The target is eukaryotic translation initiation factor 1, a small protein that helps the ribosome select the start codon. The site spans two helices and their neighbouring loops, where hydrophobic side chains lie among lysines and acidic residues.

Target sequence: MSAIQNLQTFDPFADATKGDDRLPAGTEDYIHIRIQQRNGRKTLTTVQGIATDYDKKKLVKAFKKKFACNGTVIEHPEYGEVIQLQGDQRKNICQFLIEIDLAKEEQLKVHGF

Starting binder, a helical miniprotein of 68 residues: SYFLRVANLFLELARRPFGEITDIEVARLVLKFDRLSERMKEKFLSKLSPRQRRIFIMIMERFDRLYQ

Predicted starting complex, target first:
């Protein structure tokens, strides 16, 4: 066998048939985006249902920078990690999630008003 | 196949001048790459040429700077 390297870096069919190439969790689940008031004054936006294998801390960093708001990840006993953002960020969240191809428009359930 | 979609996304970015890559494209790649299992991440990185690995590192560092 010659010393010629295979210039293709990936073998798509070998990986697809034998590898760890399963569909990511939560690909078809709904993502719930809610607004709520805290202490009767301030608005919070929560994002629930983003797949568990997304790094929500990185995602919150992107939200905070892009939307110029505070934000955090909270742990919910039933729903797991939920993203909380300061202000009404419903439209901003929807646009960003679609732009990065994390969600399709039909997956986004916006609640409130 | 999800691995192939991530690989093709990176290869498309790697063919372009780095300055033409948008911040949204950087975020898309980083977030999608992070979903790969540790085994698949190692496999992905092992397939990169030295030049491709340098570009990949530059993209990861750019994400950190932009979204700090």
């Amino acid at each position: 066998m010659s010393a010629i390297q295979n210039l293709q870096t990936f073998d798509p069919f070998a990986d697809a048939t034998k590898g760890d190439d399963r569909l990511p969790a939560g690909t078809e689940d709904y993502i719930h985006i809610r607004i709520q008031q805290r202490n009767g004054r301030k608005t919070l936006t929560t994002v629930q249902g983003i797949a568990t294998d997304y790094d929500k801390k990185k995602l919150v960093k992107a939200f905070k920078k892009k939307f110029a708001c505070n934000g955090t990840v909270i742990e919910h006993p039933e729903y797991g990690e939920v993203i909380q953002l300061q202000g009404d960020q419903r439209k901003n969240i929807c646009q960003f999630l679609i732009e990065i191809d994390l969600a399709k428009e039909e997956q986004l359930k916006v609640h409130g008003f | 196949s999800y691995f192939l979609r991530v690989a093709n996304l990176f290869l498309e970015l790697a063919r372009r001048p780095f300055g033409e890559i948008t911040d949204i494209e950087v975020a898309r790649l980083v977030l999608k790459f992070d979903r790969l299992s540790e085994r698949m991440k190692e496999k992905f990185l092992s397939k990169l040429s030295p030049r491709q690995r340098r570009i990949f590192i530059m993209i990861m560092e750019r994400f950190d700077r932009l979204y700090q």

Every structure and outcome described here is a computational prediction, not a measurement.

At the outset, the binder's second helix lies against target Tyr54, Lys58, Leu59, Phe96 and Ile100, and its C-terminal end reaches target Lys61, Ala62 and Lys65. All substitutions are in the binder, and each variant is compared with its parent sequence, the best design so far.

## Variant 1

Tyrosine 2 and leucine 4 both go to phenylalanine, arginine 28 to methionine, and phenylalanine 44 to leucine. Tyr2 contacts target Asp21 and Pro24, Arg28 hydrogen-bonds to the target's Glu99 backbone and lies on Ile100, and the others have no steady partner. The set is predicted to be neutral and is not kept. Met28 retains target Ile100 without the hydrogen bond, while Phe2 and Phe4 find target Leu23 and Asp11 in a shifted pose.

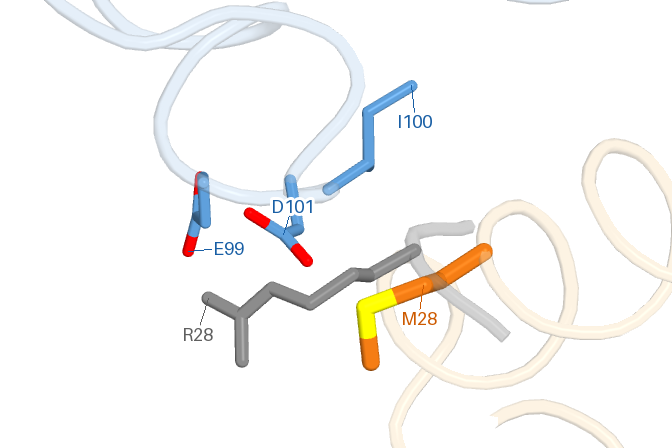
Arginine 28 to methionine, with the old side chain gray, the new one orange, and target Glu99, Ile100 and Asp101 blue. In every panel, a dashed line is a polar contact in that particular model; some don't hold up in repeat predictions, and the text doesn't count them.

## Variant 2

Here aspartate 23 goes to glutamate, lysine 43 to arginine, and tyrosine 67 to phenylalanine. Only Tyr67 has steady partners, target Lys61, Ala62 and Lys65. Superior by the score, this becomes the parent sequence. Glu23 forms a salt bridge with target Lys66, Phe67 adds packing against the same lysine, and Arg43 grazes the target's N-terminal segment. Glutamate's longer reach and the less polar ring are both plausible contributors.

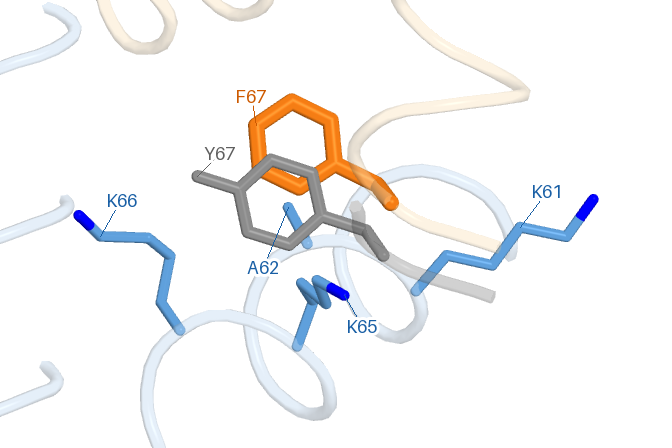
Tyrosine 67 to phenylalanine, beside target Lys61, Ala62, Lys65 and Lys66.

## Variant 3

Aspartate 34 and arginine 35 both go to lysine, phenylalanine 44 to tyrosine, and arginine 51 to histidine. Asp34 and Arg35 form salt bridges with target Lys58 and Asp53 respectively, Phe44 meets target Phe13, and Arg51 brushes the target's N-terminus. The combination is predicted to be strongly deleterious. No reliable pose emerges, so repulsion between Lys34 and target Lys58 is only a possibility.

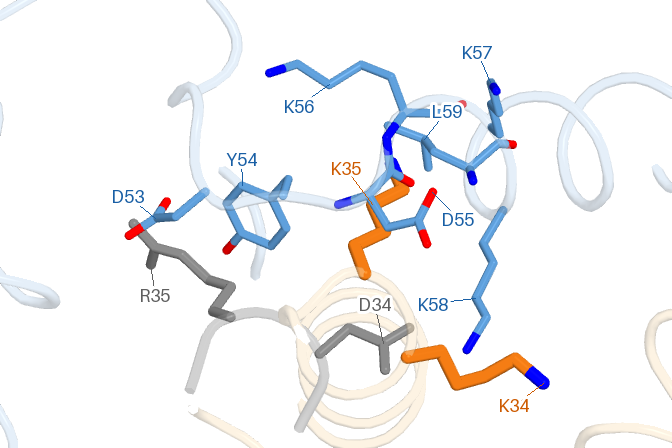
Arginine 35 and aspartate 34 to lysine, overlaid on the parent's pose near target Asp53, Tyr54 and Lys58.

## Variant 4

The substitutions are leucine 11 to methionine, leucine 31 to tryptophan, and both arginine 35 and lysine 47 to leucine. Leu31 rests on target Lys58 and Leu59, Arg35 on target Asp53 and Tyr54, and the other two on target Pro12 and Phe13. This variant is far inferior by the score and cannot be placed confidently. Crowding by tryptophan or the loss of salt bridges could be responsible.

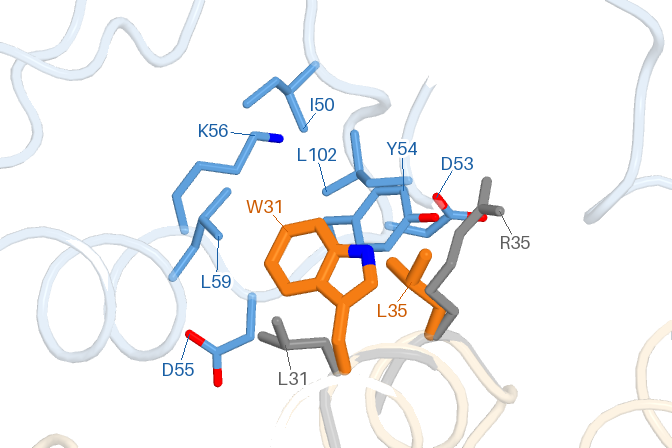
Arginine 35 to leucine and leucine 31 to tryptophan, overlaid on the parent's pose near target Asp53, Tyr54 and Leu59.

## Variant 5

Tyrosine 2 goes to isoleucine, phenylalanine 3 to tyrosine, aspartate 34 to asparagine, and arginine 35 to serine. The first pair touches the target's N-terminal segment, and the second bridges to its Lys58 and Asp53. The effect is predicted to be deleterious. The pose shifts, and Asn34 and Ser35 keep their packing partners but lose both salt bridges, which may explain the decline.

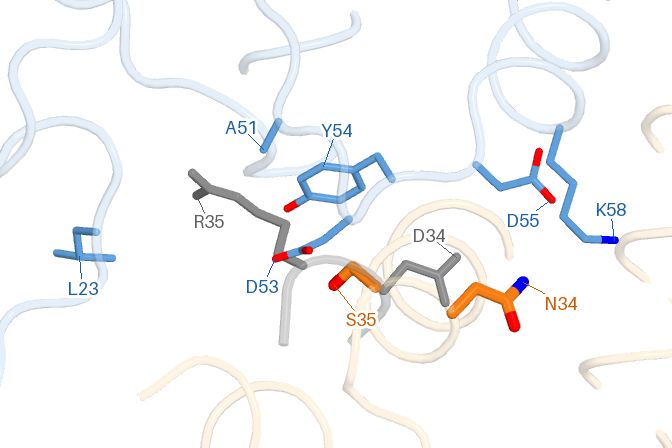
Arginine 35 to serine and aspartate 34 to asparagine, with target Asp53, Tyr54 and Lys58.

## Variant 6

This variant takes phenylalanine 44 to arginine, lysine 47 to glycine, leucine 48 to phenylalanine, and phenylalanine 63 to isoleucine. The first three gather around target Phe13, while Phe63 lies against target Lys58. By the score it is greatly inferior, and its placement is uncertain. Arginine at a hydrophobic position and glycine within the third helix might destabilize the binder itself.

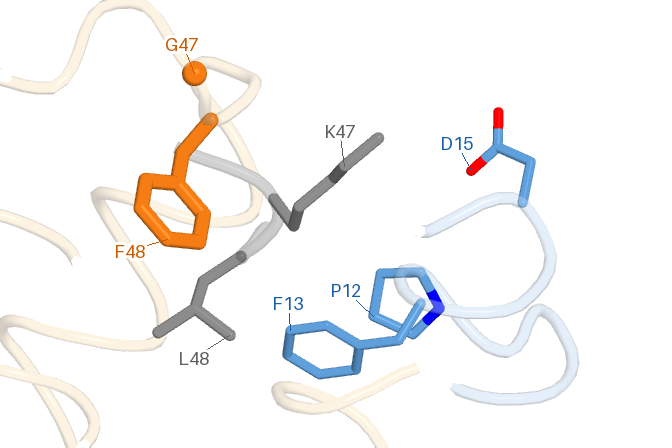
Lysine 47 to glycine and leucine 48 to phenylalanine, overlaid on the parent's pose near target Pro12, Phe13 and Asp15.

## Variant 7

Phenylalanine 3 goes to glutamine, asparagine 8 to arginine, arginine 28 to phenylalanine, and leucine 66 to tyrosine. Phe3 touches target Phe13 and Ala16, Arg28 holds target Glu99 and Ile100, and the others make little or no contact. Together they are predicted to be strongly deleterious. Without a dependable pose, contacts cannot identify the cause.

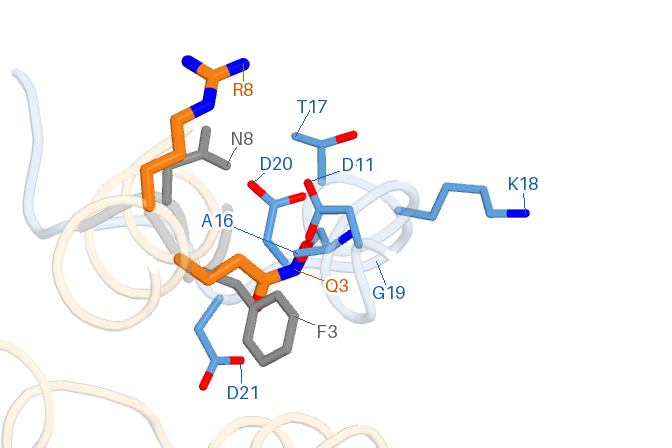
Phenylalanine 3 to glutamine and asparagine 8 to arginine, with target Asp11 and Ala16 through Asp21.

## Variant 8

Alanine 7 and arginine 28 go to valine, lysine 32 to methionine, and phenylalanine 67 to leucine. Ala7 meets target Phe13, Arg28 and Lys32 engage target Glu99 through Asp101, and Phe67 covers the target's lysine-rich helix. The result is far inferior by the score, with no trustworthy pose. Removing two hydrogen-bond donors and an aromatic ring at once may strip away too much.

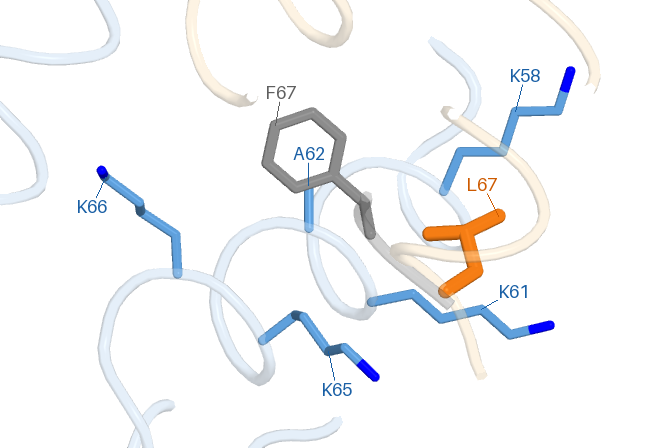
Phenylalanine 67 to leucine, near target Lys61, Ala62, Lys65 and Lys66.

## Variant 9

Alanine 7 and arginine 15 go to lysine, threonine 22 to serine, and lysine 47 to glutamine. Only Ala7 and Lys47 have steady contacts: both touch target Phe13, and Lys47 also meets target Pro12 and pairs with Asp15. These changes are predicted to be deleterious. The pose shifts and none of the new residues holds a partner, suggesting that the lost contacts go uncompensated.

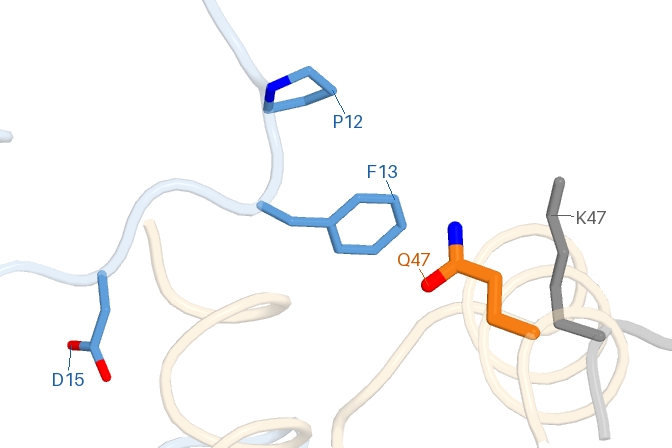
Lysine 47 to glutamine, with target Pro12, Phe13 and Asp15.

## Variant 10

Serine 1, which only grazes target Asp21, goes to arginine. The substitution is predicted to be neutral, and the parent sequence stands. Arg1 hydrogen-bonds to the target's Thr17 backbone, but a bond at a presumably mobile chain end may be worth little.

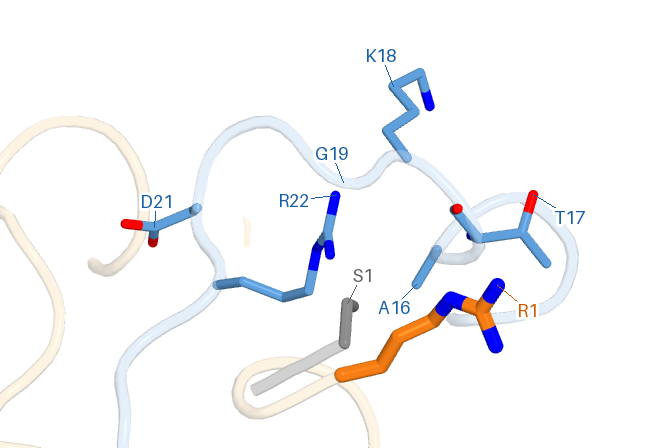
Serine 1 to arginine, near target Thr17 and Asp21.

## Variant 11

Phenylalanine 3 to leucine alters a first-helix residue lying against target Phe13 and Ala16. The variant is level with its parent by the score and is not kept. Leu3 retains only target Ala16, so this aromatic contact with target Phe13 appears dispensable.

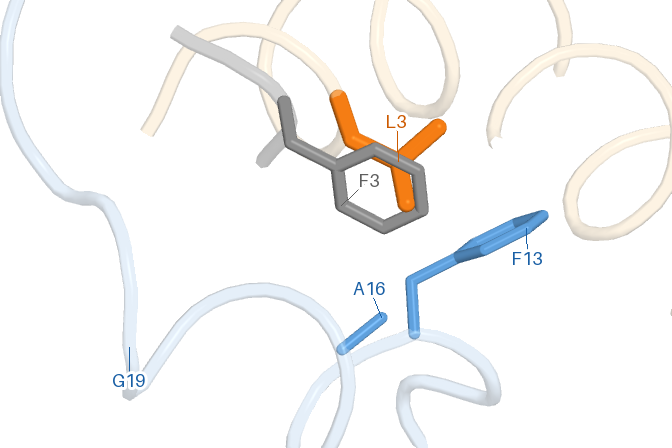
Phenylalanine 3 to leucine, with target Phe13, Ala16 and Gly19.

## Variant 12

Asparagine 8, a first-helix residue without a steady target partner, goes to serine. This is predicted to be neutral, leaving the parent sequence unchanged. Ser8 finds no partner either, as expected of a position outside the interface.

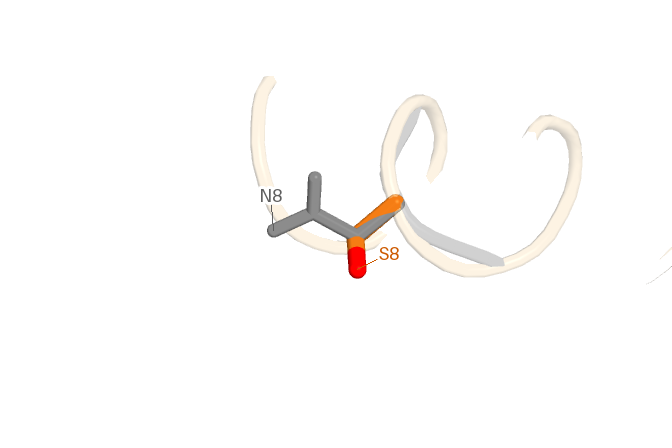
Asparagine 8 to serine, with the old binder overlaid on the new pose and no target residue close enough to draw.

## Variant 13

Lysine 32 goes to tyrosine, arginine 51 to serine, phenylalanine 63 to glutamine, and phenylalanine 67 to tryptophan. Lys32 pairs with target Asp101, Arg51 is peripheral, and both phenylalanines lie along the target's lysine-rich helix. The set is predicted to be strongly deleterious, and the complex is not confidently modelled. Altering both rings may spoil their packing, although Tyr32 could equally be responsible.

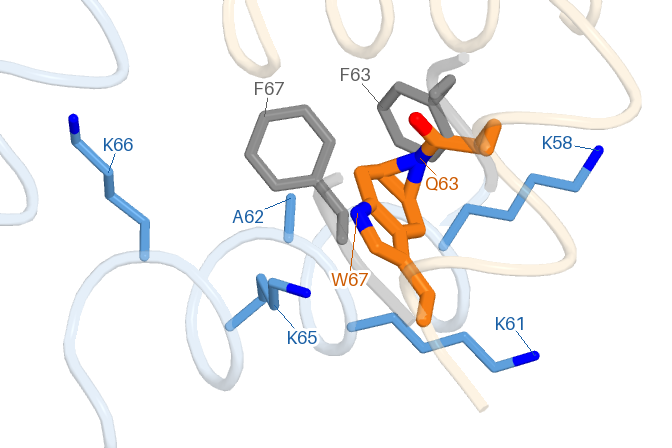
Phenylalanine 67 to tryptophan and phenylalanine 63 to glutamine, with target Lys58, Lys61, Ala62, Lys65 and Lys66.

## Variant 14

Lysine 32 to histidine replaces a second-helix residue that makes a salt bridge with target Asp101 and a hydrogen bond to its backbone. The variant is far superior by the score and becomes the parent sequence. His32 lies against target Tyr54 and hydrogen-bonds to the backbones of target Ile100 and Asp101, while binder Arg5 takes up a salt bridge with that aspartate. A compact ring offering both packing and hydrogen bonds probably suits this spot better than a flexible charge.

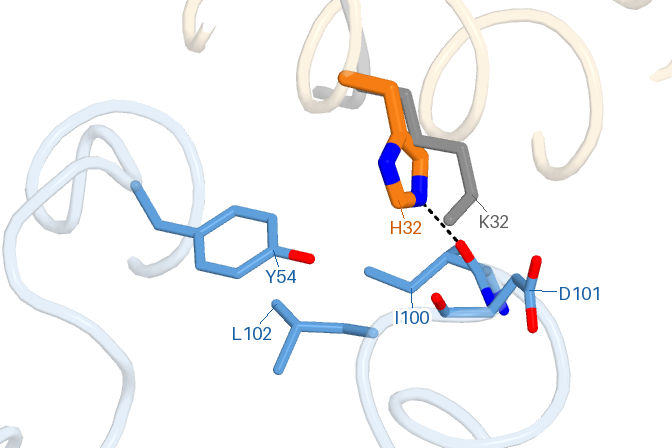
Lysine 32 to histidine, among target Tyr54, Ile100, Asp101 and Leu102.

## Variant 15

Phenylalanine 3 goes to tyrosine, leucine 31 to methionine, and leucine 36 to phenylalanine. Phe3 touches target Phe13, Ala16 and Asp20, Leu31 rests on target Lys58 and Leu59, and Leu36 grazes target Asp21. Predicted to be beneficial, all three are carried forward. Met31 keeps the same partners, the other two lose contacts, and binder Arg28 replaces Arg5 in pairing with target Asp101. Flexible methionine may fit better, but the contacts do not clearly explain the gain.

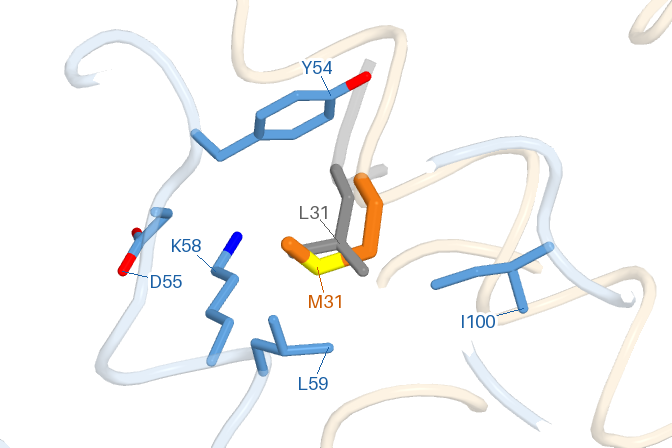
Leucine 31 to methionine, near target Tyr54, Lys58, Leu59 and Ile100.

## Variant 16

The substitutions are alanine 7 to glutamine, asparagine 8 to arginine, alanine 27 to valine, and leucine 66 to glutamate. Ala27 just reaches target Phe96 and Ile100, Leu66 skims target Lys65, and the others lack steady contacts. This variant is superior by the score and becomes the parent sequence. In a shifted pose, Val27 nestles against target Ala62, Phe96 and Ile100, plausibly filling hydrophobic space. Target Lys65 gains a backbone hydrogen bond with binder Glu66 and a salt bridge with binder Glu23, so valine cannot take sole credit. Binder Lys47 loses its bridge to target Asp15.

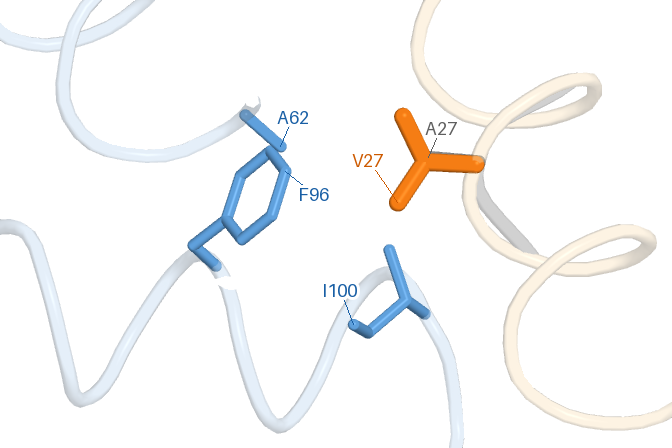
Alanine 27 to valine, with target Ala62, Phe96 and Ile100.

## Variant 17

Arginine 28 goes to glutamine. The arginine bonds to the target's Glu99 backbone, lies on its Ile100 and pairs with its Asp101. The change is predicted to be neutral and is not adopted. Gln28 keeps only the Ile100 contact, and binder His32 stops packing against target Asp101. As with methionine earlier, arginine's polar contacts seem to add little.

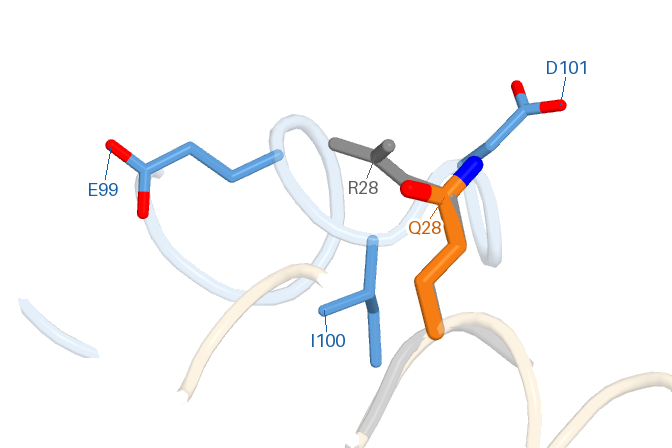
Arginine 28 to glutamine, beside target Glu99, Ile100 and Asp101.

## Variant 18

Aspartate 34 to glycine removes a side chain that bridges to target Lys58 but also sits near the like-charged target Asp55. The variant is neither superior nor inferior by the score, so aspartate stays. Gly34 merely brushes target Asp53; the lost attraction and relieved repulsion may roughly cancel.

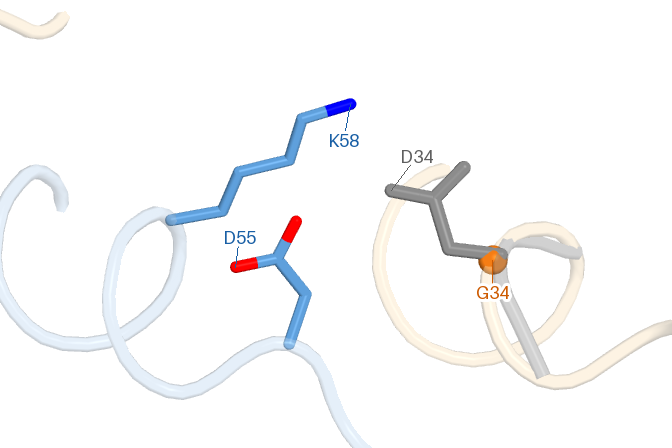
Aspartate 34 to glycine, with target Asp55 and Lys58.

## Variant 19

Glutamate 23 goes to glutamine, aspartate 34 to tryptophan, and phenylalanine 67 to tyrosine. Glu23 bridges to target Lys65 and Lys66, Asp34 pairs with target Lys58, and Phe67 covers target Lys61, Ala62, Lys65 and Lys66. The trio is predicted to be deleterious. The pose shifts, those salt bridges vanish, and Tyr67 misses target Lys66, though Trp34 still touches target Lys58. This roughly mirrors variant 2, suggesting that engaging target Lys66 matters.

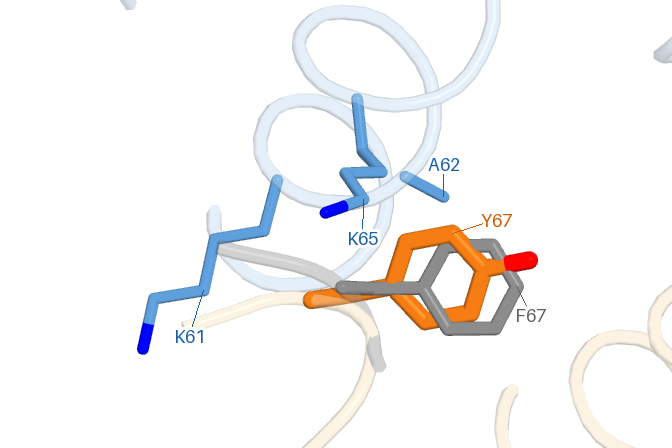
Phenylalanine 67 to tyrosine, with the old binder overlaid on the new pose near target Lys61, Ala62 and Lys65.

## What the predictions favor

The best design is variant 16, far superior to the start by the score and with a confidently predicted interface.

Final sequence: SYYLRVQRLFLELARRPFGEITEIEVVRLVMHFDRFSERMKERFLSKLSPRQRRIFIMIMERFDREFQ

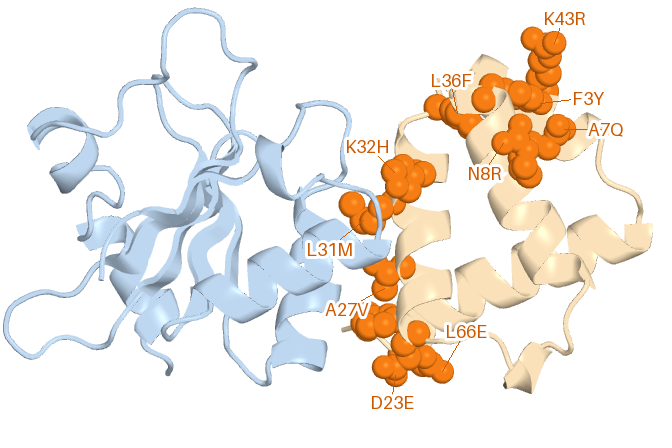
The final complex, with the target pale blue, the binder pale orange, and side chains that differ from the start as orange spheres.

The binder's second helix carries most of the modelled interface. The predictions favor a hydrophobic centre of moderate bulk, with Ile24, Val27 and Met31 covering target Phe96, Ile100, Ala62 and Leu59. Beside it they favor histidine at position 32, joining target Tyr54 to the backbone of target Ile100 and Asp101. This is the only gain traced to a single substitution.

Around that centre they favor complementary charges, with Glu23 facing target Lys65 and Lys66 and Arg35 facing target Asp53, and phenylalanines at binder positions 63 and 67 along the target's lysine side chains. Binder position 28 tolerates glutamine, which still reaches target Ile100, and position 34 can do without its salt bridge. Single changes at positions 1, 3 and 8 make little predicted difference.

The predictions discourage replacing binder Arg35 or Phe63, neutralizing Glu23, exchanging Phe67, or placing tryptophan at position 31. Every variant doing so is inferior by the score, although each carries other substitutions that may share the blame.